Mutations in a nanobody modelled against a Spiroplasma PTS IIB component

The target is the ascorbate-specific IIB component of a Spiroplasma PTS system, or one domain of it: MKKILCACGNGMGSSLMIKIKVEKVLEKLGIDGKVDTSSIGEAKGIADNYDVVLCSTYLEEDLDDCSAFVVGLENLMDEAQIEIGLKQAFNI

The starting binder is a nanobody (VHH): QVQLVESGGGLVQAEGSLRLSCLVSGDINGLYNMGWYRQAPGKQREFVARIRWLGRTRYADSVRGRFTISKDNSKKTLYLQMGSLQPEDTAVYYCRLPRGGDYWGQGTQVTVSS

Predicted structure:
């Protein structure tokens, strides 16, 4: 089972919307994965527990020294980019 | 299985240059989120440079302007061009690939003499 983290800037309700989009993409790709969400401050401390972290591009600097595959998106609502990132992270 | 093998280290005079290579073996669909790290004796390993998922490069402040990270997908090779080398750059240099696991090379020694 793959572990995916959605790291959102302010930890607002948008985290849930991004999680739902990521879950849709996982189902489409046939990937058995669990999607968690976090704030910016929390993500740096927990990122190493995940296979993939999706975040905005401005958070990438905080995640440059972690073991997760980081997918830095310009628009976290862009389902097509999410799909491309997950395919590349899982080597599909 | 993915393996990383660094090369190109050696002894160089201060202000000199070296180019490090990291050959990636295994079945992968591209070189994404790869980076270089270094560890001097008695110190913690530190970040040097990274090519992020969409290709943007990042550098540690201590090397910005002197080092350049690049890749060649057809050769499955990550590079670190190091210029204006100083004795403080002396370290073992490692490449890293966080993909479905956290892959590291065995490292290549860079020694900069004054």
């Amino acid at each position: 089972m793959k572990k995916i983290l959605c790291a959102c800037g302010n930890g607002m309700g948008s985290s849930l919307m991004i999680k739902i989009k990521v879950e849709k993409v996982l189902e489409k790709l046939g990937i058995d994965g669990k999607v968690d969400t976090s704030s910016i401050g929390e993500a740096k401390g927990i990122a190493d527990n995940y296979d993939v972290v999706l975040c905005s591009t401005y958070l990438e600097e905080d995640l440059d020294d972690c073991s997760a595959f980081v997918v830095g998106l310009e628009n976290l609502m862009d389902e097509a980019q999410i799909e491309i990132g997950l395919k590349q992270a899982f080597n599909i | 299985q993915v393996q990383l093998v660094e090369s190109g280290g050696g002894l160089v005079q201060a202000e000199g240059s070296l180019r490090l290579s990291c050959l990636v073996s295994g079945d992968i669909n591209g070189l994404y989120n790869m980076g270089w790290y270094r560890q001097a004796p008695g110190k913690q390993r530190e970040f040097v440079a990274r090519i992020r998922w969409l290709g943007r490069t990042r550098y540690a402040d201590s090397v910005r302007g002197r080092f350049t990270i690049s890749k060649d997908n057809s050769k499955k090779t990550l590079y670190l061009q190091m210029g204006s080398l100083q004795p403080e750059d002396t370290a073992v240099y490692y490449c890293r690939l966080p993909r479905g696991g956290d892959y590291w090379g065995q490292g290549t020694q860079v020694t900069v003499s004054s």

The starting design meets an acidic stretch of the target (Glu60, Glu61, Asp64 and Asp65), a largely nonpolar surface formed by the strand from Phe69 to Gly72 and the helix around Ile84 and Gln88, and the chain end near Asn91. Nothing here is measured: a model computes every structure and every effect on binding. Numbering runs sequentially along each chain and follows no antibody scheme. Each design is made from, and compared with, the best one so far, called the template.

1. What glycine 100 to leucine produces is tighter predicted binding. In the binder's CDR3, Gly100 only grazes target Ala89, whereas Leu100 packs against Phe90 and Asn91. The added nonpolar surface probably explains the gain. Nearby, binder Arg99 acquires a hydrogen bond to target Asn91, although binder Arg52 and Arg96 lose salt bridges to the acidic stretch. This design becomes the template.

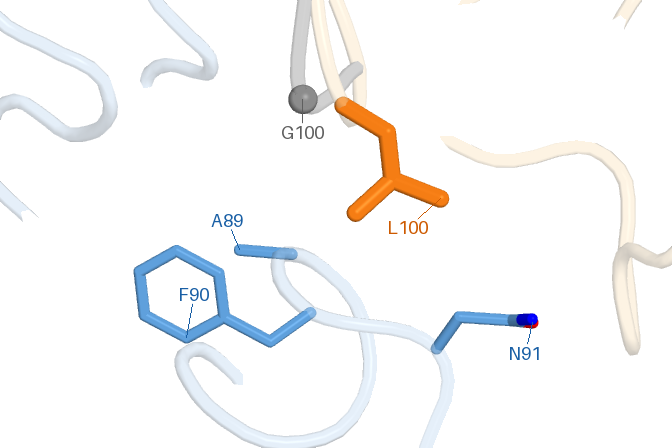
Glycine 100 to leucine, with the old side chain in gray, the new one in orange and target Ala89, Phe90 and Asn91 in blue. The close-ups each come from a single predicted structure, whose polar contacts are dashed; only those that persist from model to model count as bonds in the text.

2. Once arginine 99 to valine is introduced, the nanobody is predicted to be a much weaker binder. Arg99 in CDR3 lies against target Phe69, Ala89 and Asn91, and hydrogen-bonds to Asn91 and the Gln88 backbone. Valine is short and has no side-chain donor, so it presumably cannot fill either role. The model finds no reliable placement for this design.

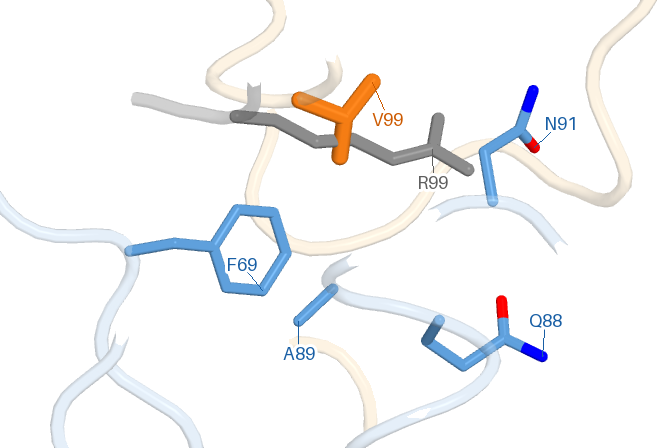
Arginine 99 to valine, near target Phe69, Gln88, Ala89 and Asn91.

3. With isoleucine 28 to histidine, tryptophan 53 to asparagine, proline 98 to leucine and leucine 100 to asparagine together, predicted binding suffers badly. In CDR2, Trp53 covers target Phe69, Val71, Gly72, Leu73, Gln81, Ile84 and Gly85, while Asn53 keeps some hydrogen bonding but packs only on Val71. Asn100 leaves target Phe90 and Asn91, Leu98 trades a backbone hydrogen bond with Phe69 for packing on Ser67, and position 28 stays marginal. Lost nonpolar contact is a plausible cause, but no single mutation can be blamed.

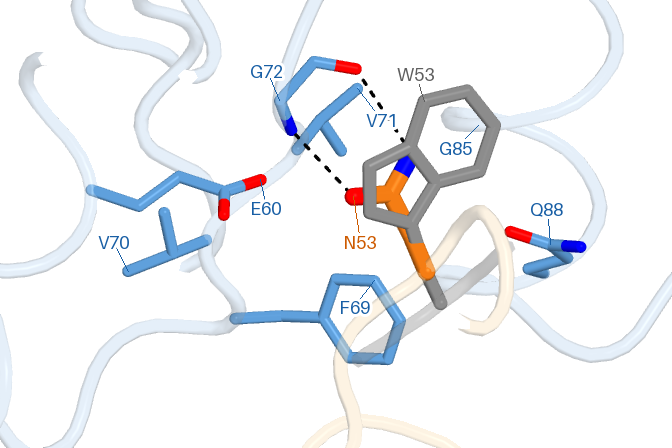
Tryptophan 53 to asparagine, near target Phe69, Val71, Gly72, Gly85 and Gln88.

4. Grafting arginine 99 to asparagine onto the template greatly loosens its modelled grip. Asn99 still touches target Phe69 and bonds to the Gln88 backbone, but it no longer reaches Ala89 or Asn91. Binder Arg96 also loses its bond to the target Asp65 backbone. Polarity alone seems insufficient here without the length of arginine.

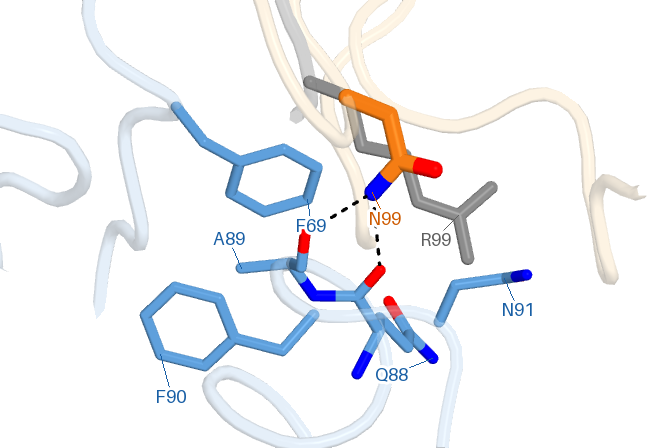
Arginine 99 to asparagine, near target Phe69, Gln88, Ala89 and Asn91.

5. Arginine 56 to threonine moves predicted binding up from the template. In the template, this CDR2 arginine only brushes target Thr57 and Glu74, and the threonine makes no lasting contact. Little is given up, but the contacts do not explain the gain. This design becomes the template, carrying Leu100 and Thr56.

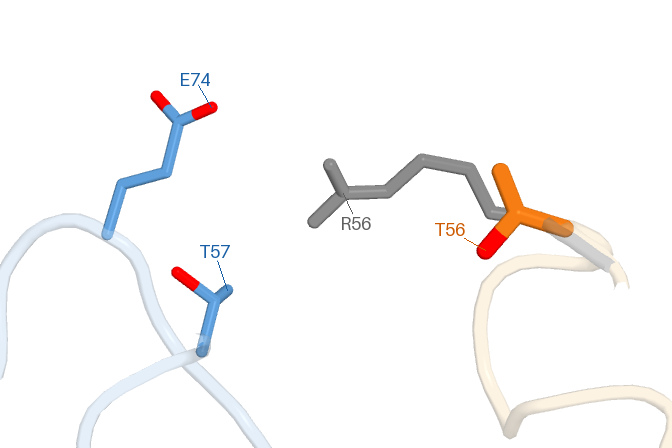
Arginine 56 to threonine, near target Thr57 and Glu74.

6. According to the model, aspartate 102 to glutamate severely impairs recognition of the target. Asp102 in CDR3 packs against target Ser67, and the glutamate design has no dependable pose. The charge is unchanged, which suggests that side-chain length or loop shape matters, though so modest a contact hardly accounts for the loss.

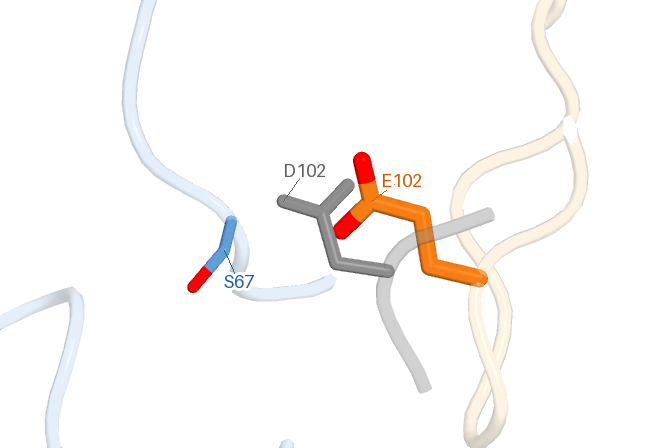
Aspartate 102 to glutamate, near target Ser67.

7. Tryptophan 53 to phenylalanine produces weaker predicted binding. The smaller ring keeps most of the packing on the target's strand and helix and adds a backbone hydrogen bond to Gln88. However, it lacks the indole NH and loses both the packing and the hydrogen bond at target Gly72. Binder Asn33 also loses its bond to the target Val70 backbone, so looser attachment to the strand may be responsible.

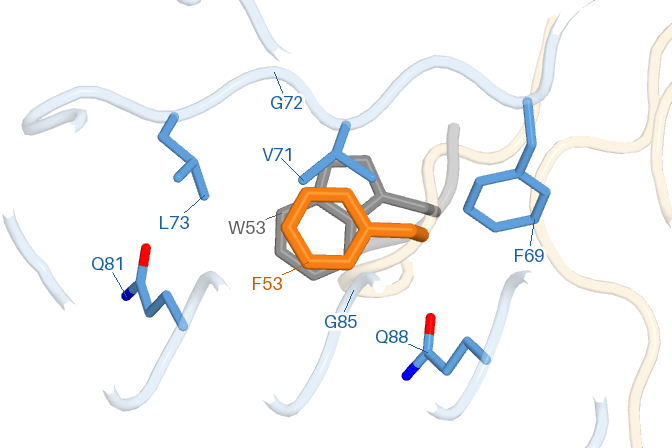
Tryptophan 53 to phenylalanine, near target Phe69, Val71, Gly72, Leu73 and Gln88.

8. Once aspartate 27 to leucine, asparagine 29 to aspartate, arginine 58 to histidine and arginine 99 to lysine are introduced, the nanobody becomes a much weaker binder in the model. In the template, Asp27 and Asn29 of CDR1 join Arg99 in holding target Asn91, and Arg58 of CDR2 forms a salt bridge with target Asp64. Both ends of the interface change at once and no credible complex emerges, so the effects cannot be separated.

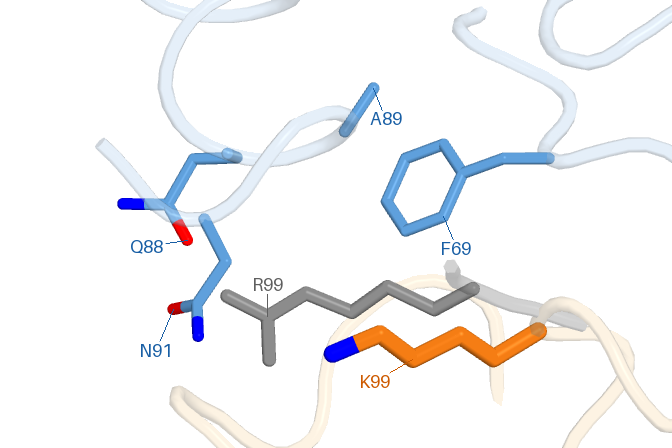
Arginine 99 to lysine, near target Phe69, Gln88, Ala89 and Asn91.

9. With arginine 58 to lysine alone, predicted binding suffers heavily. Arg58 packs on target Glu61 and Asp64, bonding to the backbone of the first and pairing with the carboxylate of the second. Lysine preserves the charge, yet the design cannot be placed with confidence. The broad guanidinium group, which donates hydrogen bonds in several directions, probably matters here.

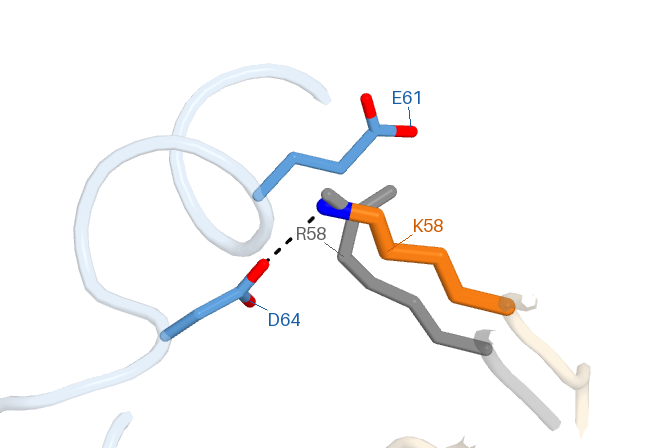
Arginine 58 to lysine, near target Glu61 and Asp64.

10. Grafting arginine 50 to alanine, leucine 54 to isoleucine, proline 98 to glycine and aspartate 102 to leucine onto the template sharply loosens its predicted grip. Alanine cannot reproduce the salt bridge from Arg50 to target Asp64, and the aspartate facing target Ser67 is gone. Leu54 and Pro98 touch the target only lightly, though glycine may make CDR3 more flexible. No pose is trustworthy, and any of these mutations could contribute.

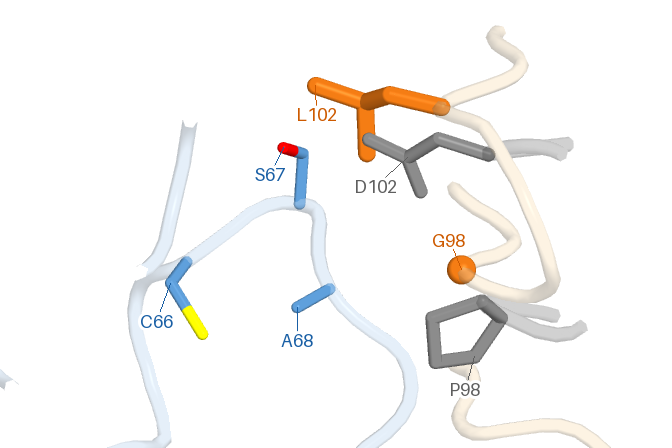
Proline 98 to glycine and aspartate 102 to leucine, near target Cys66, Ser67 and Ala68.

11. Arginine 50 to histidine sends predicted binding far below that of the template. Arg50 in CDR2 holds target Asp64 through packing, a salt bridge and a hydrogen bond to its backbone. The shorter, mostly neutral histidine scarcely reaches it, and binder Arg99 loses its bond to target Asn91. This template appears to rely on Arg50 to secure Asp64.

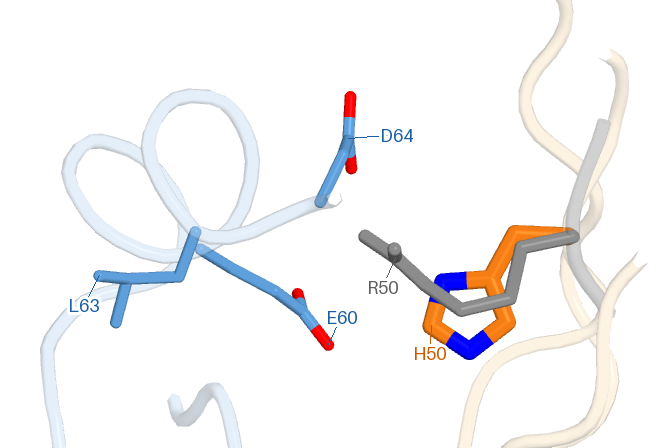
Arginine 50 to histidine, near target Glu60, Leu63 and Asp64.

12. In the model, aspartate in place of arginine 50 severely impairs recognition. The mutation removes the salt bridge to target Asp64 and puts a negative charge beside the acidic stretch. Repulsion is a reasonable inference, but there is no reliable pose in which to check it.

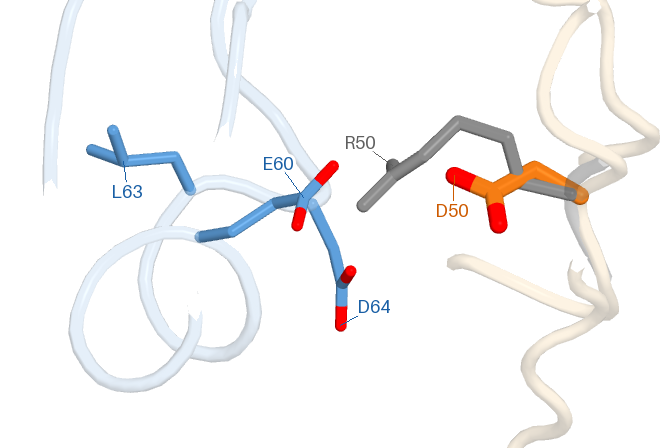
Arginine 50 to aspartate, laid onto the earlier design's pose near target Glu60, Leu63 and Asp64.

13. What leucine 100 to histidine produces is much weaker predicted binding. His100 keeps contact with target Phe90 but exchanges Asn91 for Lys2. Hydrogen bonds from binder Arg99 to target Asn91 and from binder Asn33 to the target Val70 backbone also disappear. A flat, polar ring seems to suit this spot less well than an aliphatic side chain.

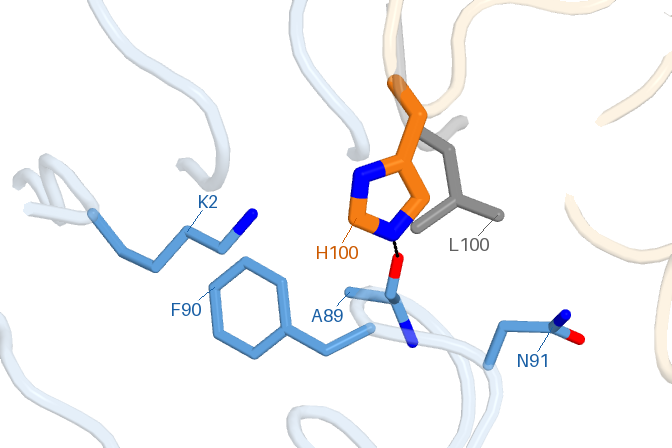
Leucine 100 to histidine, near target Lys2, Phe90 and Asn91.

14. Once arginine 50 to glutamine, tryptophan 53 to phenylalanine, threonine 56 to arginine and threonine 57 to isoleucine are introduced, the nanobody is predicted to be a tighter binder. Gln50 gives up target Asp64, but binder Arg52 now forms a salt bridge with it and bonds to the Glu60 backbone. Phe53 packs on the target's strand and helix without the hydrogen bond to Gly72. The restored Arg56 supplies a bond to that backbone, pairs with target Glu60 and packs on target Thr57, while binder Ile57 makes no lasting contact. Neighbouring residues thus seem to take over the lost roles, which could explain why positions 50 and 53 tolerate change here. No mutation can be credited alone, and all four pass into the new template.

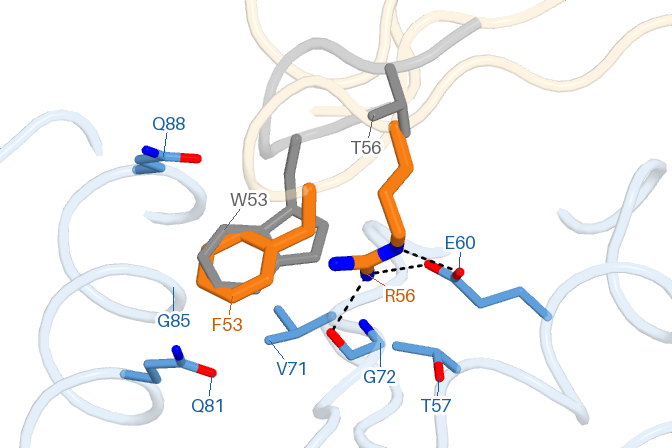
Tryptophan 53 to phenylalanine and threonine 56 to arginine, near target Thr57, Glu60, Val71, Gly72 and Gln88.

15. With asparagine 29 to serine, glutamine 50 to arginine, arginine 52 to proline and arginine 99 to valine, predicted binding suffers greatly. Ser29 still bonds to target Asn91 but not to Ile92. Arg50 pairs with target Glu60 and Asp64, while Pro52 hardly touches Glu60 and binder Arg56 loses its bonds to Glu60 and Gly72. Val99 only skims the surface that arginine holds. This agrees with the result for valine alone in design 2, though the other mutations may share the blame.

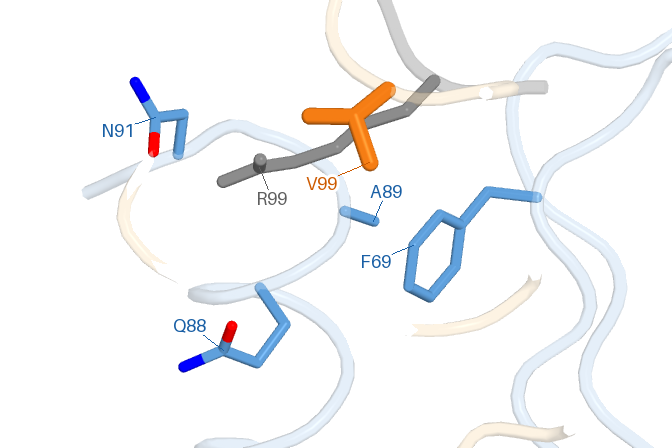
Arginine 99 to valine, near target Phe69, Gln88, Ala89 and Asn91.

16. Grafting aspartate 102 to arginine onto the template greatly loosens its computed grip. Arg102 makes no sustained contact, and binder Arg96 takes over the packing on target Ser67 while losing its bond to the Asp65 backbone. Since glutamate is also disfavored, charge reversal is unlikely to be the whole explanation. The short aspartate may help to organize CDR3.

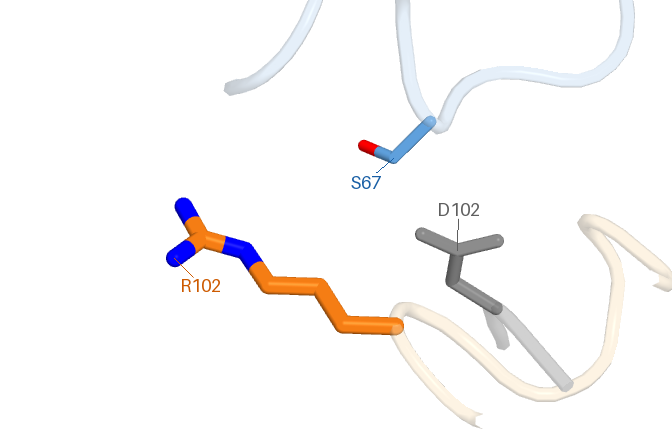
Aspartate 102 to arginine, near target Ser67.

17. Isoleucine 28 to phenylalanine, arginine 52 to aspartate, leucine 100 to asparagine and aspartate 102 to asparagine together move predicted binding far down. Ile28 is peripheral, but in the template Arg52 holds target Glu60 and Asp64, Leu100 packs on Phe90 and Asn91, and Asp102 meets Ser67. An acid facing acids and a polar group facing Phe90 are both plausible liabilities. The model settles on no convincing pose, and their shares are unknown.

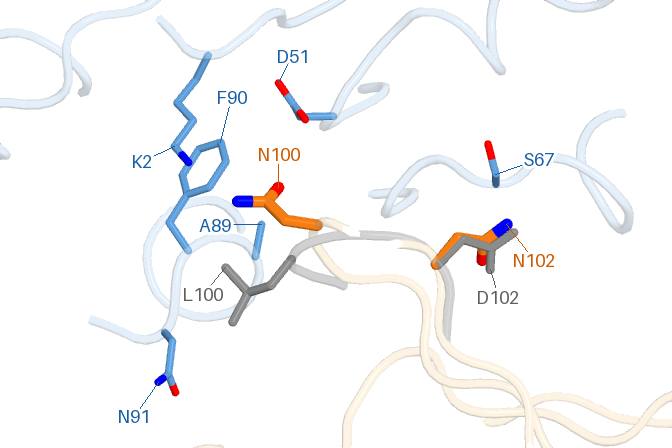
Leucine 100 to asparagine and aspartate 102 to asparagine, laid onto the earlier design's pose near target Ser67, Phe90 and Asn91.

18. According to the model, combining asparagine 29 to glutamine, asparagine 33 to phenylalanine, phenylalanine 53 to methionine and arginine 56 to asparagine severely impairs recognition. In the template, Asn33 in CDR1 and Arg56 bond to the target backbone at Val70 and Gly72, Phe53 covers the adjoining nonpolar surface, and Asn29 holds target Asn91 and Ile92. Phe33 has no side-chain donor, and Asn56 cannot form a salt bridge. The binder's position is uncertain, and no one cause can be isolated.

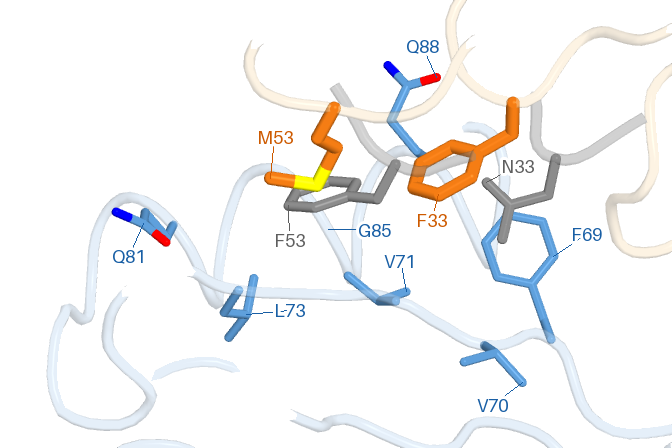
Phenylalanine 53 to methionine and asparagine 33 to phenylalanine, near target Phe69, Val70, Val71, Leu73 and Gln88.

19. Arginine 52 to leucine produces much weaker predicted binding. Leu52 still packs on target Glu60 but loses the hydrogen bond to its backbone and the salt bridge with Asp64. New bonds from binder Phe53 to target Glu60 and binder Arg96 to target Asp65 do not make up the difference. With glutamine at position 50, the charge of Arg52 is probably hard to spare.

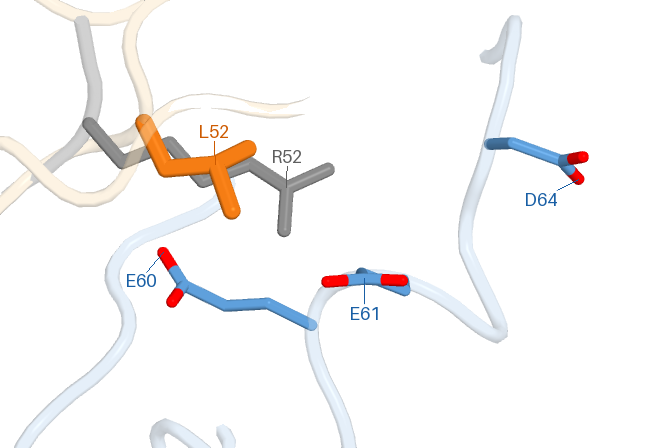
Arginine 52 to leucine, near target Glu60, Glu61 and Asp64.

The best design overall is design 14, which has a confidently modelled interface and is predicted to bind far better than the start. It differs from the start at Gln50, Phe53, Ile57 and Leu100, with position 56 back at arginine.

Its sequence is: QVQLVESGGGLVQAEGSLRLSCLVSGDINGLYNMGWYRQAPGKQREFVAQIRFLGRIRYADSVRGRFTISKDNSKKTLYLQMGSLQPEDTAVYYCRLPRLGDYWGQGTQVTVSS

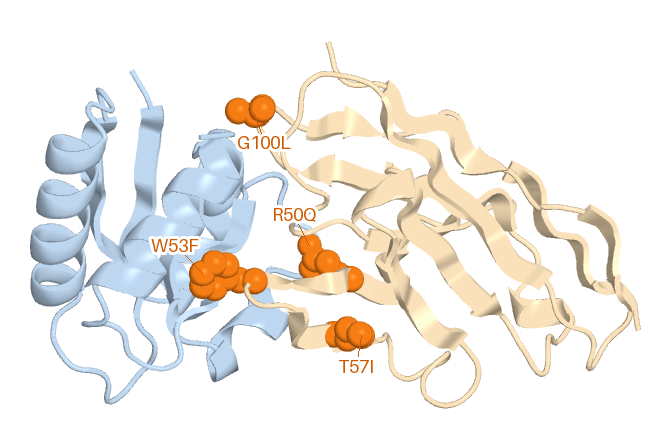
The final complex, with the target in pale blue, the binder in pale orange and the side chains that differ from the start as orange spheres.

The predictions favor a binder that presents arginines to the target's acidic stretch. Arg52, Arg56 and Arg58 share target Glu60, Glu61 and Asp64, and Arg96 bonds to the backbone of Asp65 and Cys66. Lysine does not substitute at position 58, nor leucine at 52, and acids are best kept away from this region. The arrangement matters more than the total charge: Arg50 is dispensable in a design where Arg52 holds Asp64, and threonine is preferred at 56 when the arginine there makes little contact.

On the target's nonpolar surface around Val71, Leu73 and Ile84, the predictions favor an aromatic residue at binder position 53, with hydrogen bonds to the strand backbone. Asn33 serves target Val70, and either Trp53 or, alongside Phe53, Arg56 serves Gly72.

Toward the end of the target chain, they favor Arg99 spanning Phe69, Gln88 and Asn91, and the aliphatic Leu100 against Phe90, with Asp27 and Asn29 also holding Asn91. Aspartate remains the preferred residue at binder position 102, beside target Ser67. The changes to avoid are a shorter side chain at 99, a polar one at 100 and a longer one at 102.